# Mutations in an antibody Fv designed against an RNase H type-1 domain-containing protein

The target is an RNase H type-1 domain-containing protein from Araneidae, possibly a single domain of it.

Target (residues unprefixed): MLLHESDLNNVSVQFFDFFTFPPWDIPQFSFLNPFSGFDKSSTAPITFQQLFHHHRYQYSSFVPIFTDGSKSDGHVGCGVVFPSDTLSYRLYTCCSVFTAELVAIFYALQEILPSNQRNFIIYTDSMSALETLSHYDNRIHPVALEILSVLQFLRNKGFNIIFCWVPSHVGISGNETADIIARFASNFSQEHFLTAILKSF

Starting Fv (heavy chain H:, light chain L:, each numbered sequentially): VH: EVQLLESGGGLVQPGGSLRLSCAASGFTFRTFEMNWVRQAPGKGLEWVSSIIPFTSKTYYADSLKGRFTISRDNSKNTLYLQMNSLRAEDTAVYYCAREYKESLGIWGQGTLVTVSS VL: QSVLTQPPSASGTPGQRVTISCTGTSSNFGASDEVSWYQQLPGTAPKLLIYGNNKRPSGVPNRFSGSKSGTSASLAISGLRSEDFADYYCGTRLPSVNVYVFGGGTRLEIK

Co-folded model of the target and the binder:
Amino acid sequence: MLLHESDLNNVSVQFFDFFTFPPWDIPQFSFLNPFSGFDKSSTAPITFQQLFHHHRYQYSSFVPIFTDGSKSDGHVGCGVVFPSDTLSYRLYTCCSVFTAELVAIFYALQEILPSNQRNFIIYTDSMSALETLSHYDNRIHPVALEILSVLQFLRNKGFNIIFCWVPSHVGISGNETADIIARFASNFSQEHFLTAILKSF
Amino acid sequence: EVQLLESGGGLVQPGGSLRLSCAASGFTFRTFEMNWVRQAPGKGLEWVSSIIPFTSKTYYADSLKGRFTISRDNSKNTLYLQMNSLRAEDTAVYYCAREYKESLGIWGQGTLVTVSS
Amino acid sequence: QSVLTQPPSASGTPGQRVTISCTGTSSNFGASDEVSWYQQLPGTAPKLLIYGNNKRPSGVPNRFSGSKSGTSASLAISGLRSEDFADYYCGTRLPSVNVYVFGGGTRLEIK
Repeated sequence: MLLHESDLNNVSVQFFDFFTFPPWDIPQFSFLNPFSGFDKSSTAPITFQQLFHHHRYQYSSFVPIFTDGSKSDGHVGCGVVFPSDTLSYRLYTCCSVFTAELVAIFYALQEILPSNQRNFIIYTDSMSALETLSHYDNRIHPVALEILSVLQFLRNKGFNIIFCWVPSHVGISGNETADIIARFASNFSQEHFLTAILKSF
Repeated sequence: EVQLLESGGGLVQPGGSLRLSCAASGFTFRTFEMNWVRQAPGKGLEWVSSIIPFTSKTYYADSLKGRFTISRDNSKNTLYLQMNSLRAEDTAVYYCAREYKESLGIWGQGTLVTVSS
Repeated sequence: QSVLTQPPSASGTPGQRVTISCTGTSSNFGASDEVSWYQQLPGTAPKLLIYGNNKRPSGVPNRFSGSKSGTSASLAISGLRSEDFADYYCGTRLPSVNVYVFGGGTRLEIK
């Protein structure tokens, strides 16, 4: 259950119900890593930027969306960056950074749902989130389960959604922006405040 | 294996109410848009309502807005249609249907609603 | 009054080819809008025959085919069989208001 505030005095609550995919309808999930084989501690940031530029050229018909989650000093937030807009949400202080990473992906998908565009690529620096989505089992994180459900619906509608890992803090601007807005979600205008409560959290 | 089974139809007086149910099986219900379509005796198909998963968005035929409410319960794999203030022109067989790529690919067998004194 | 116009009836003899038309306007059935076709046998629920203008679901014979050009769509049935006696409906989604609309239906008689 995610809480968010739609105006000054309202709190929005998102419920994530538990369910199990049938054995014959388990979602397929994979992700790209164009940075495989490059060690962050021994590789200059410009090399990662060049790899990302080459990757973007190959996927130029896909709308890029960057996501990130953050937790510091009791503040939990997530950020979503689109080509012409950004979204940020403050989450309940009991949420982990891992939950925030997944919630960022969830909200990216919520913006995709009403879109007329069909080709999207979602970037995250959370390998843990991607690996969780890749390994469905009955104990999967509730937000990850909801993400897989939404992805299956989008595929049924004809959407092409690709996930791609990116290294953090190497100058990939969309990812840097997502990190910044996730970290300062609680410092945005007091008119907008999102709090998430997960039922199983 | 994919099945949709409507229930809850019957005879009701004008001004009355009924709730229709559609039990779904053989597919992952929560990942599909679901629809109600009706057919008056001897007439053609008329779309009634749809419910989109994940967004809480619901849509209704213009003439029915305000009297009918579509809902779903993913934990029970069930679609609902609450029909209030029923009129004689609401007499029809009501089908539930599963959407796929902007078409209605799977249909139930329907349940008859008769609105008559 | 249906947004999509179909002839009320059509007929053919076994083995022949018949076409059923479905016509709308540029505002409700334009070039980017897709048609679907439904078969309803007497006393049964409708069944999807064609989606995306010309695509057949699994289990639908290839003697059923569809096309759409501009605001006009057509369902073609070749090799007519007595079991093809049914009502046929075209349908489309109106994206501006996110609703489905159906044609008035065509009763196909096999003589």

All structures and binding effects here are computed predictions, and none has been tested experimentally.

## H:p.Phe27Tyr and H:p.Ile52Thr

The first trial adds a hydroxyl to H:Phe27, which grazes Trp24, and puts threonine in place of H:Ile52, which grazes Phe153. Our model suggests that the pair greatly hinders recognition of the target. No reliable pose emerges, and neither mutation can be singled out.

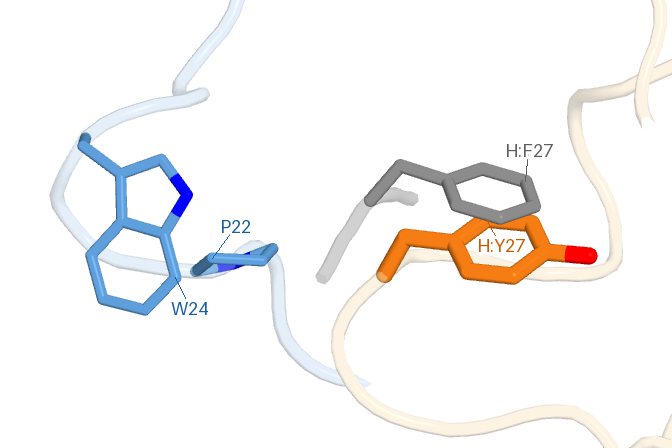
H:p.Phe27Tyr beside Pro22 and Trp24, with the old side chain gray, the new one orange and target residues blue. The close-ups each come from a single predicted structure, whose polar contacts are dashed; a bond that most other predictions lack is treated as absent in the text.

## H:p.Arg30Gly

Glycine replaces H:Arg30, which rests against Phe19 and forms a salt bridge with Glu146. If this mutation were made, binding would probably be severely compromised. The Fv cannot be placed confidently, perhaps because glycine offers Phe19 no side chain and loosens CDR-H1.

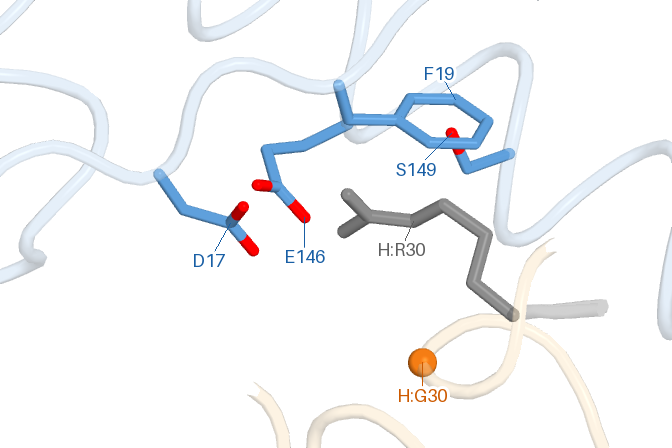
H:p.Arg30Gly with Phe19, Glu146 and Ser149.

## L:p.Pro95Arg

L:Pro95, in CDR-L3, has no stable target contact and becomes arginine. The variant is predicted to gain substantial affinity and becomes the running best. L:Arg95 lies against Arg118 despite their like charges. Elsewhere, H:Thr31 gains hydrogen bonds to Asn156, while H:Glu102 loses its salt bridge to Lys157. The arginine contact hardly explains the gain, which may reflect a resettled interface.

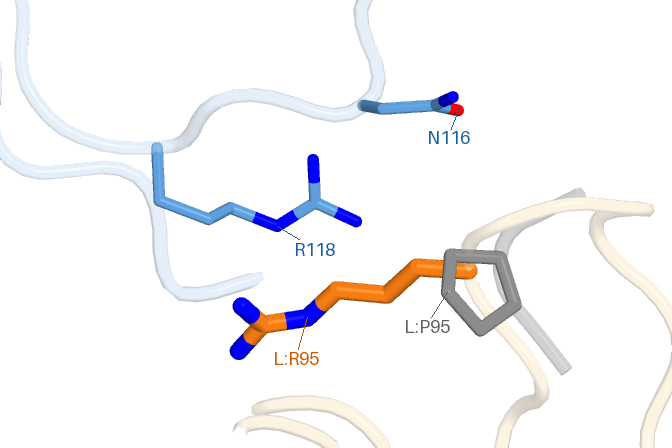
L:p.Pro95Arg near Asn116 and Arg118, with the old binder superposed on the new pose.

## H:p.Glu102Asp

This mutation shortens H:Glu102, the CDR-H3 salt-bridge partner of Arg118. Basically, it pushes predicted binding sharply downward. Shorter reach may matter in this particular background, but without a dependable pose the cause remains open.

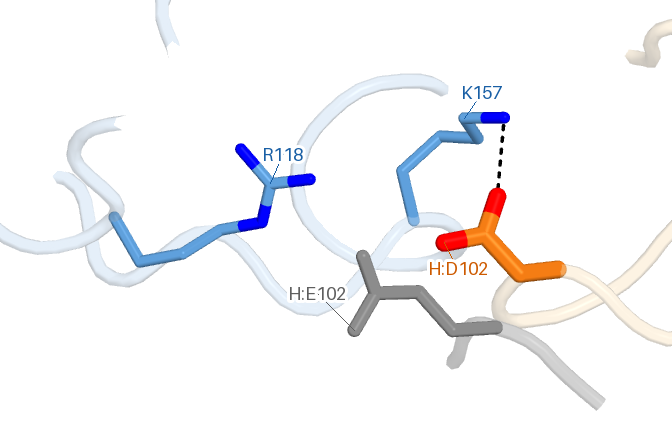
H:p.Glu102Asp with Arg118 and Lys157.

## H:p.Phe54Gln and L:p.Arg95Gln

Glutamine replaces both H:Phe54, which covers Ser149, Val150 and Phe153 on a target helix, and L:Arg95, which meets Arg118. Our model suggests that the pair scarcely affects recognition, so the running best stays. H:Gln54 retains only Val150, and L:Gln95 brushes Asn116 and Arg118. Neither old side chain seems indispensable, although opposing effects could cancel.

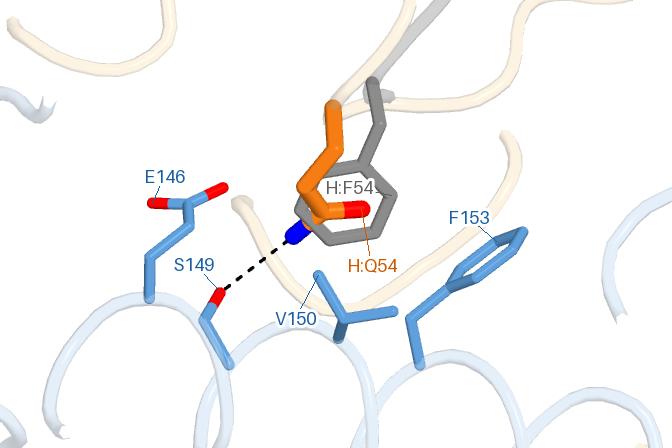
H:p.Phe54Gln with Ser149, Val150 and Phe153.

## H:p.Thr28Phe, H:p.Glu33Tyr and L:p.Arg95Glu

Aromatic residues replace H:Thr28, hydrogen-bonded to Asp25, and H:Glu33, which touches Phe153 and pairs with Lys157. L:Arg95, beside Arg118, reverses charge. If these mutations were made, binding would probably be badly compromised. No credible pose results. Losing the heavy chain's polar anchors is a plausible cause, though the effects cannot be separated.

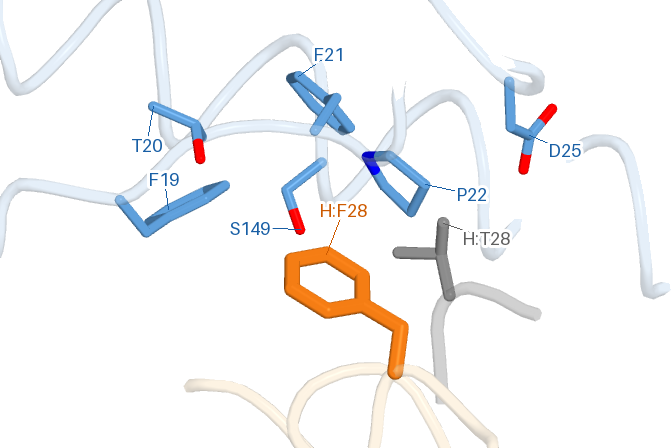
H:p.Thr28Phe with Phe19, Phe21, Pro22 and Asp25.

## H:p.Phe54His and H:p.Thr55Arg

In CDR-H2, histidine replaces H:Phe54 over Ser149, Val150 and Phe153, and arginine replaces H:Thr55, which only skims Gln110 and Leu113. The variant is expected to gain affinity, and both mutations are carried forward. H:His54 preserves the ring's packing, while H:Arg55 lies against Gln110 and hydrogen-bonds to it. The pair probably helps by extending the interface without giving up the existing patch.

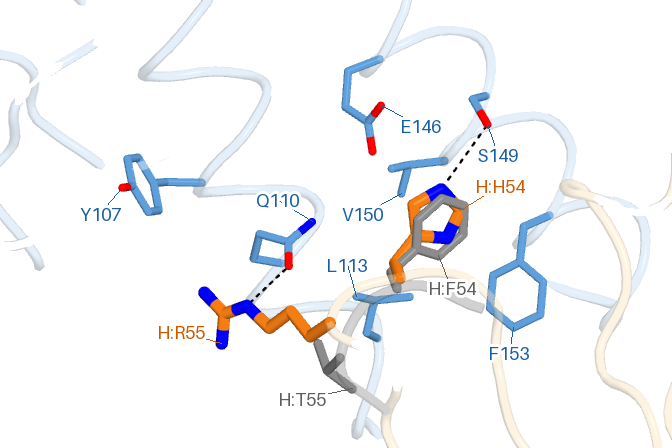
H:p.Phe54His and H:p.Thr55Arg with Gln110, Leu113, Val150 and Phe153.

## H:p.Thr31Asp

Aspartate replaces H:Thr31, which contacts Gln152 and hydrogen-bonds to Asn156 through both backbone and side chain. Basically, the mutation drives modelled binding steeply downward. Of these contacts only the backbone bond survives, and the new carboxylate sits near Asp25, suggesting repulsion as well as a poorer fit.

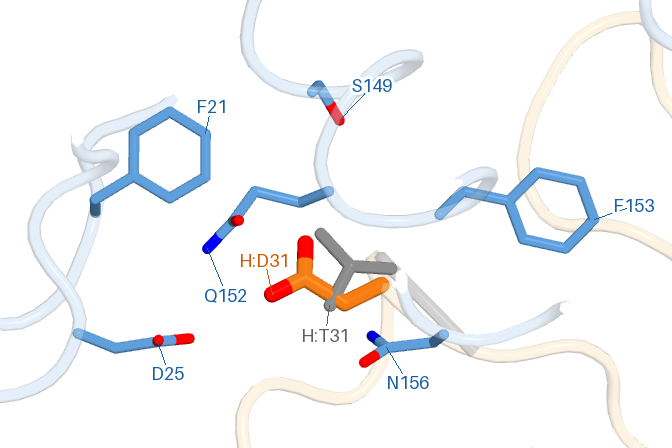
H:p.Thr31Asp with Asp25, Gln152 and Asn156.

## H:p.Thr31Asp and H:p.Phe32Tyr

The same aspartate now accompanies a hydroxyl on H:Phe32, which leans on Asn156. Our model suggests that this combination strongly hinders recognition. H:Tyr32 keeps its contact and H:Arg30 regains Glu146, but H:Arg55 loses its bond to Gln110. H:Asp31, still near Asp25, is the likely liability.

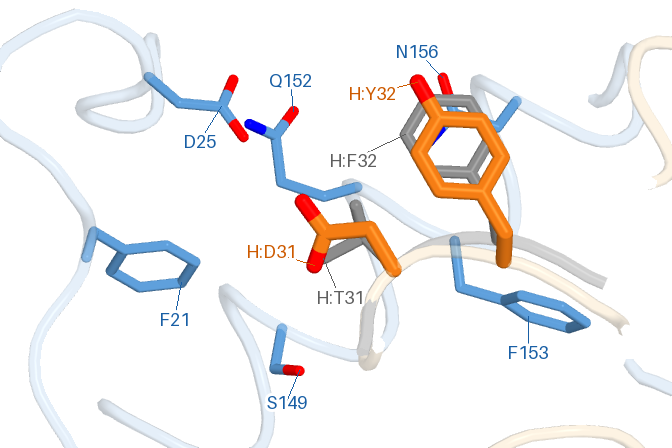
H:p.Thr31Asp and H:p.Phe32Tyr with Asp25, Gln152 and Asn156.

## H:p.Ile52Tyr, H:p.Lys57Ile and H:p.Glu99Asp

H:Ile52, now against Phe153, becomes tyrosine. H:Lys57, without a lasting contact, becomes isoleucine, and H:Glu99, salt-bridged to Lys157, becomes aspartate. If these mutations were made, binding would probably be improved, and all three enter the running best.

H:Tyr52 contacts Leu113, Phe153 and Lys157 and hydrogen-bonds to the Leu113 backbone. H:Ile57 covers Leu113 and Pro114, while H:Arg55 also reaches Leu113 and shifts its hydrogen bond to the Gln110 backbone. H:Asp99 loses the salt bridge. Added nonpolar burial around Leu113 plausibly outweighs that loss, although no mutation is tested alone.

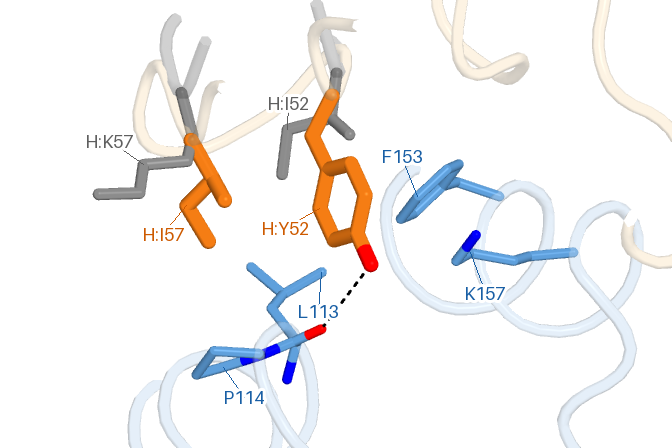
H:p.Ile52Tyr and H:p.Lys57Ile with Leu113, Pro114, Phe153 and Lys157.

## H:p.Phe27Ile and H:p.Thr28Tyr

Isoleucine replaces H:Phe27, at the edge of Trp24, and tyrosine replaces H:Thr28, which touches Phe21 and bonds to Asp25. The variant is predicted to lose affinity. H:Ile27 makes no persistent contact, H:Tyr28 moves onto Pro22, and H:Tyr52 loses its hydrogen bond. This target loop may prefer a small hydroxyl-bearing partner to a bulky ring.

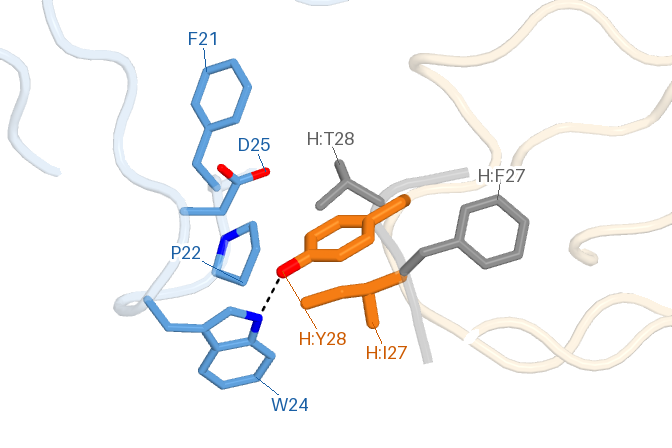
H:p.Phe27Ile and H:p.Thr28Tyr with Phe21, Pro22, Trp24 and Asp25.

## H:p.Glu102Asp in a new background

H:Glu102, still paired with Arg118, is shortened again. Basically, the mutation moves predicted binding almost nowhere, and it is not retained. H:Asp102 bridges both Arg118 and Lys157, and H:Asp99 also pairs with Lys157. The broader CDR-H2 interface may now buffer a change that was previously very costly.

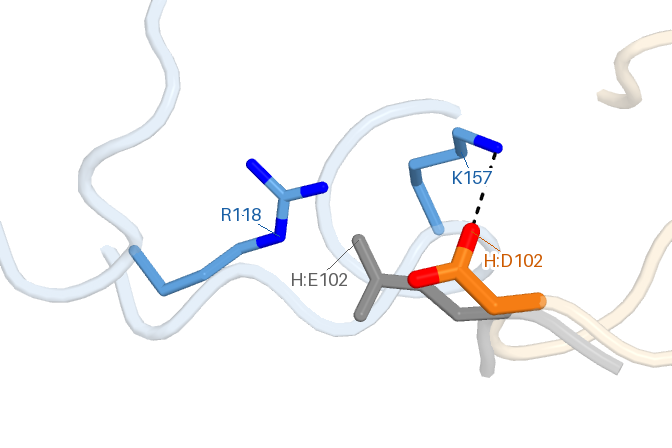
H:p.Glu102Asp beside Arg118 and Lys157.

## H:p.Arg30Asn and H:p.Tyr52Asp

Asparagine replaces H:Arg30 against Phe19, and aspartate replaces H:Tyr52 amid Leu113, Phe153 and Lys157. Our model suggests that the pair severely hinders recognition. H:Asn30 keeps Phe19. H:Asp52 keeps Phe153 and pairs with Lys157 but abandons Leu113, while H:Glu33 loses its own bridge to Lys157 and H:Arg55 releases Gln110. The variant apparently swaps one salt bridge for another at the expense of packing.

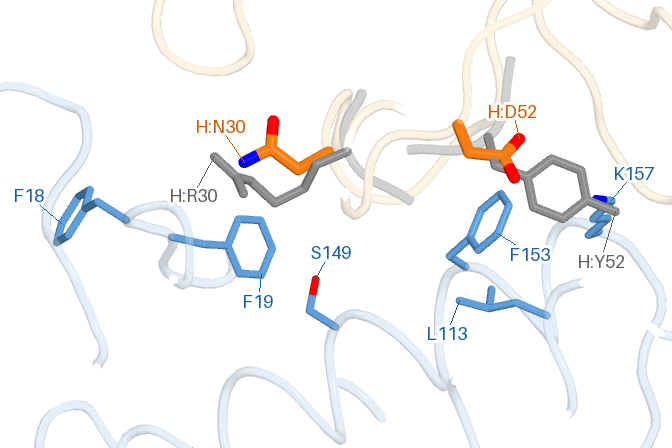
H:p.Arg30Asn and H:p.Tyr52Asp with Phe19, Leu113, Phe153 and Lys157.

## H:p.Arg30Lys, H:p.Tyr59Phe and H:p.Tyr100Phe

Lysine replaces H:Arg30 on Phe19, and hydroxyls are removed from H:Tyr59, which grazes Pro114, and H:Tyr100, which rests on Asn156. If these mutations were made, binding would probably be almost untouched, so none is kept. H:Lys30 adds a salt bridge to Glu146, H:Phe59 has no firm contact, and H:Phe100 stays on Asn156. Loss of the H:Tyr52 hydrogen bond may offset any gain.

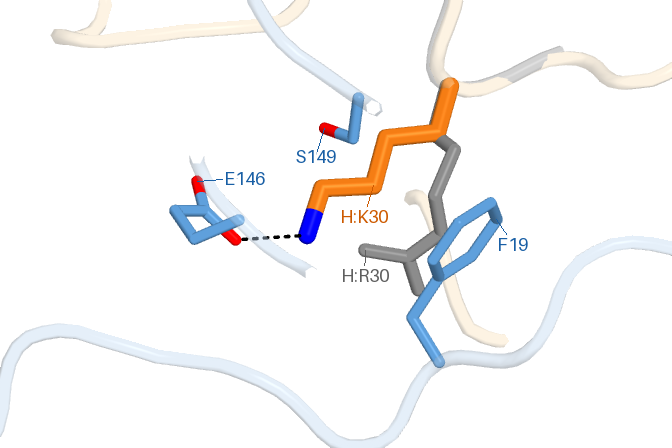
H:p.Arg30Lys with Phe19, Glu146 and Ser149.

## H:p.Arg30Val and H:p.Pro53Leu

Valine replaces H:Arg30 on Phe19, and leucine replaces H:Pro53 on Phe153. The variant is expected to keep roughly the affinity of the running best, which stands. H:Val30 adds Phe16, and H:Leu53 adds Leu113, Ser149 and Val150. However, the hydrogen bonds from H:Tyr52 to Leu113 and from H:His54 to Glu146 disappear, so the extra packing may come at its neighbors' expense.

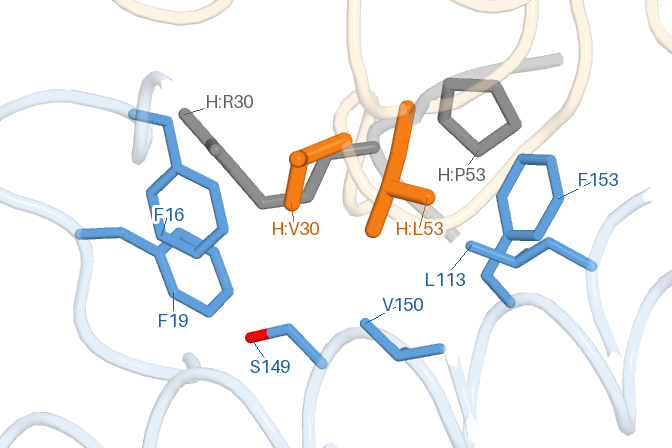
H:p.Arg30Val and H:p.Pro53Leu with Phe16, Phe19, Leu113 and Phe153.

## H:p.Glu102Gln

Glutamine removes the charge through which H:Glu102 pairs with Arg118. Basically, computed binding stays about level, and the mutation is not adopted. H:Gln102 hydrogen-bonds to the backbone and side chain of Lys157, which also gains a salt bridge with H:Asp99. These contacts probably compensate for the lost pairing.

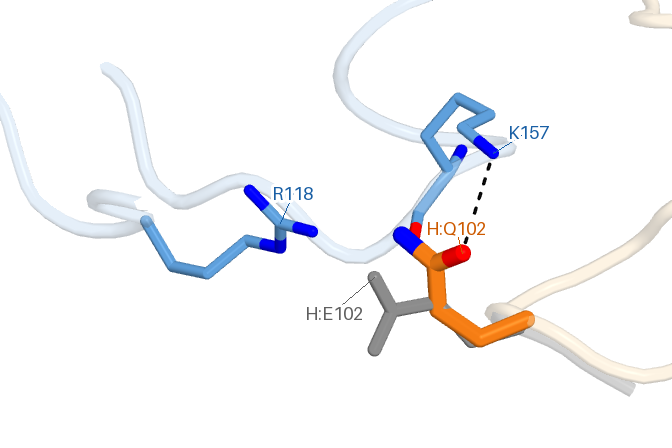
H:p.Glu102Gln with Arg118 and Lys157.

## H:p.Gly26Asn, H:p.Arg30Lys and H:p.Ile57Phe

H:Gly26, brushing Trp24, becomes asparagine; H:Arg30, on Phe19, becomes lysine; and H:Ile57, on Leu113 and Pro114, becomes phenylalanine. Our model suggests that together they have little effect on recognition. H:Asn26 remains peripheral, H:Phe57 covers the same patch, and H:Lys30 adds Ser149 and a bridge to Glu146. That bridge may be worth little, as is common near solvent.

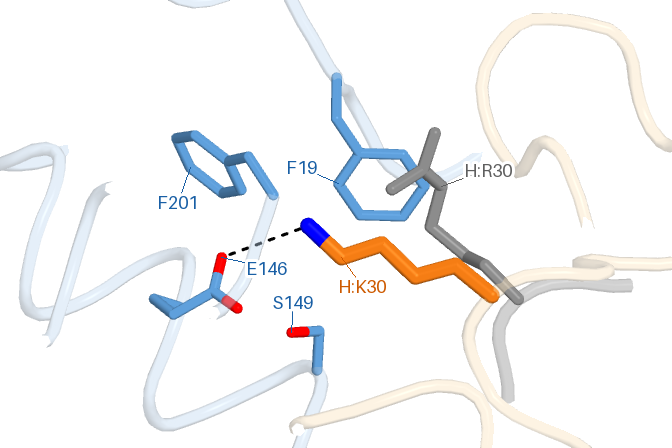
H:p.Arg30Lys with Phe19, Glu146, Ser149 and Phe201.

## The resulting design

The overall best carries L:p.Pro95Arg, H:p.Ile52Tyr, H:p.Phe54His, H:p.Thr55Arg, H:p.Lys57Ile and H:p.Glu99Asp. Its interface is confidently modelled, and it is predicted to bind far better than the starting Fv.

Final Fv: VH: EVQLLESGGGLVQPGGSLRLSCAASGFTFRTFEMNWVRQAPGKGLEWVSSIYPHRSITYYADSLKGRFTISRDNSKNTLYLQMNSLRAEDTAVYYCARDYKESLGIWGQGTLVTVSS VL: QSVLTQPPSASGTPGQRVTISCTGTSSNFGASDEVSWYQQLPGTAPKLLIYGNNKRPSGVPNRFSGSKSGTSASLAISGLRSEDFADYYCGTRLRSVNVYVFGGGTRLEIK

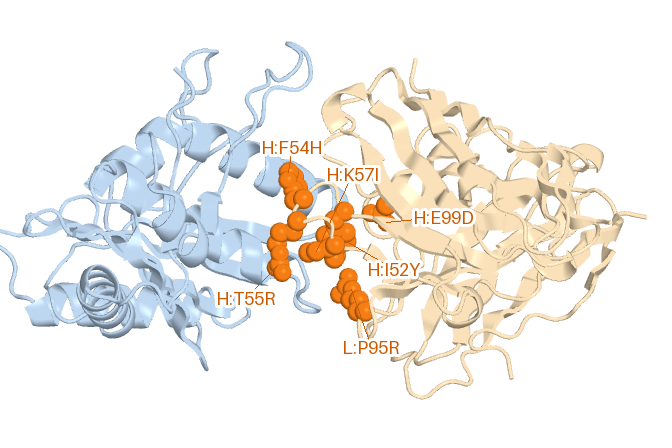
The final complex, with the target pale blue, the binder pale orange and mutated side chains as orange spheres.

The predictions favor a CDR-H2 that spans Leu113 and Phe153. This means an aromatic hydrogen-bond donor at H:52, a long side chain such as arginine at H:55 to reach Gln110, and a hydrophobe at H:57, with histidine suiting H:54. They also favor threonine at H:28 for Asp25 and at H:31 for Asn156, rings at H:32 and H:100 against Asn156, and glutamate at H:33 opposite Lys157.

Arginine at L:95 is favored over proline, although its charge may be unnecessary. H:30 accepts several side chains that reach Phe19, and H:102 accepts glutamate, aspartate or glutamine in the final background. The predictions argue against glycine at H:30 and aspartate at H:31. Less certainly, because they come with other mutations, bulky rings at H:28 or H:33 and small polar residues at H:52 are also disfavored.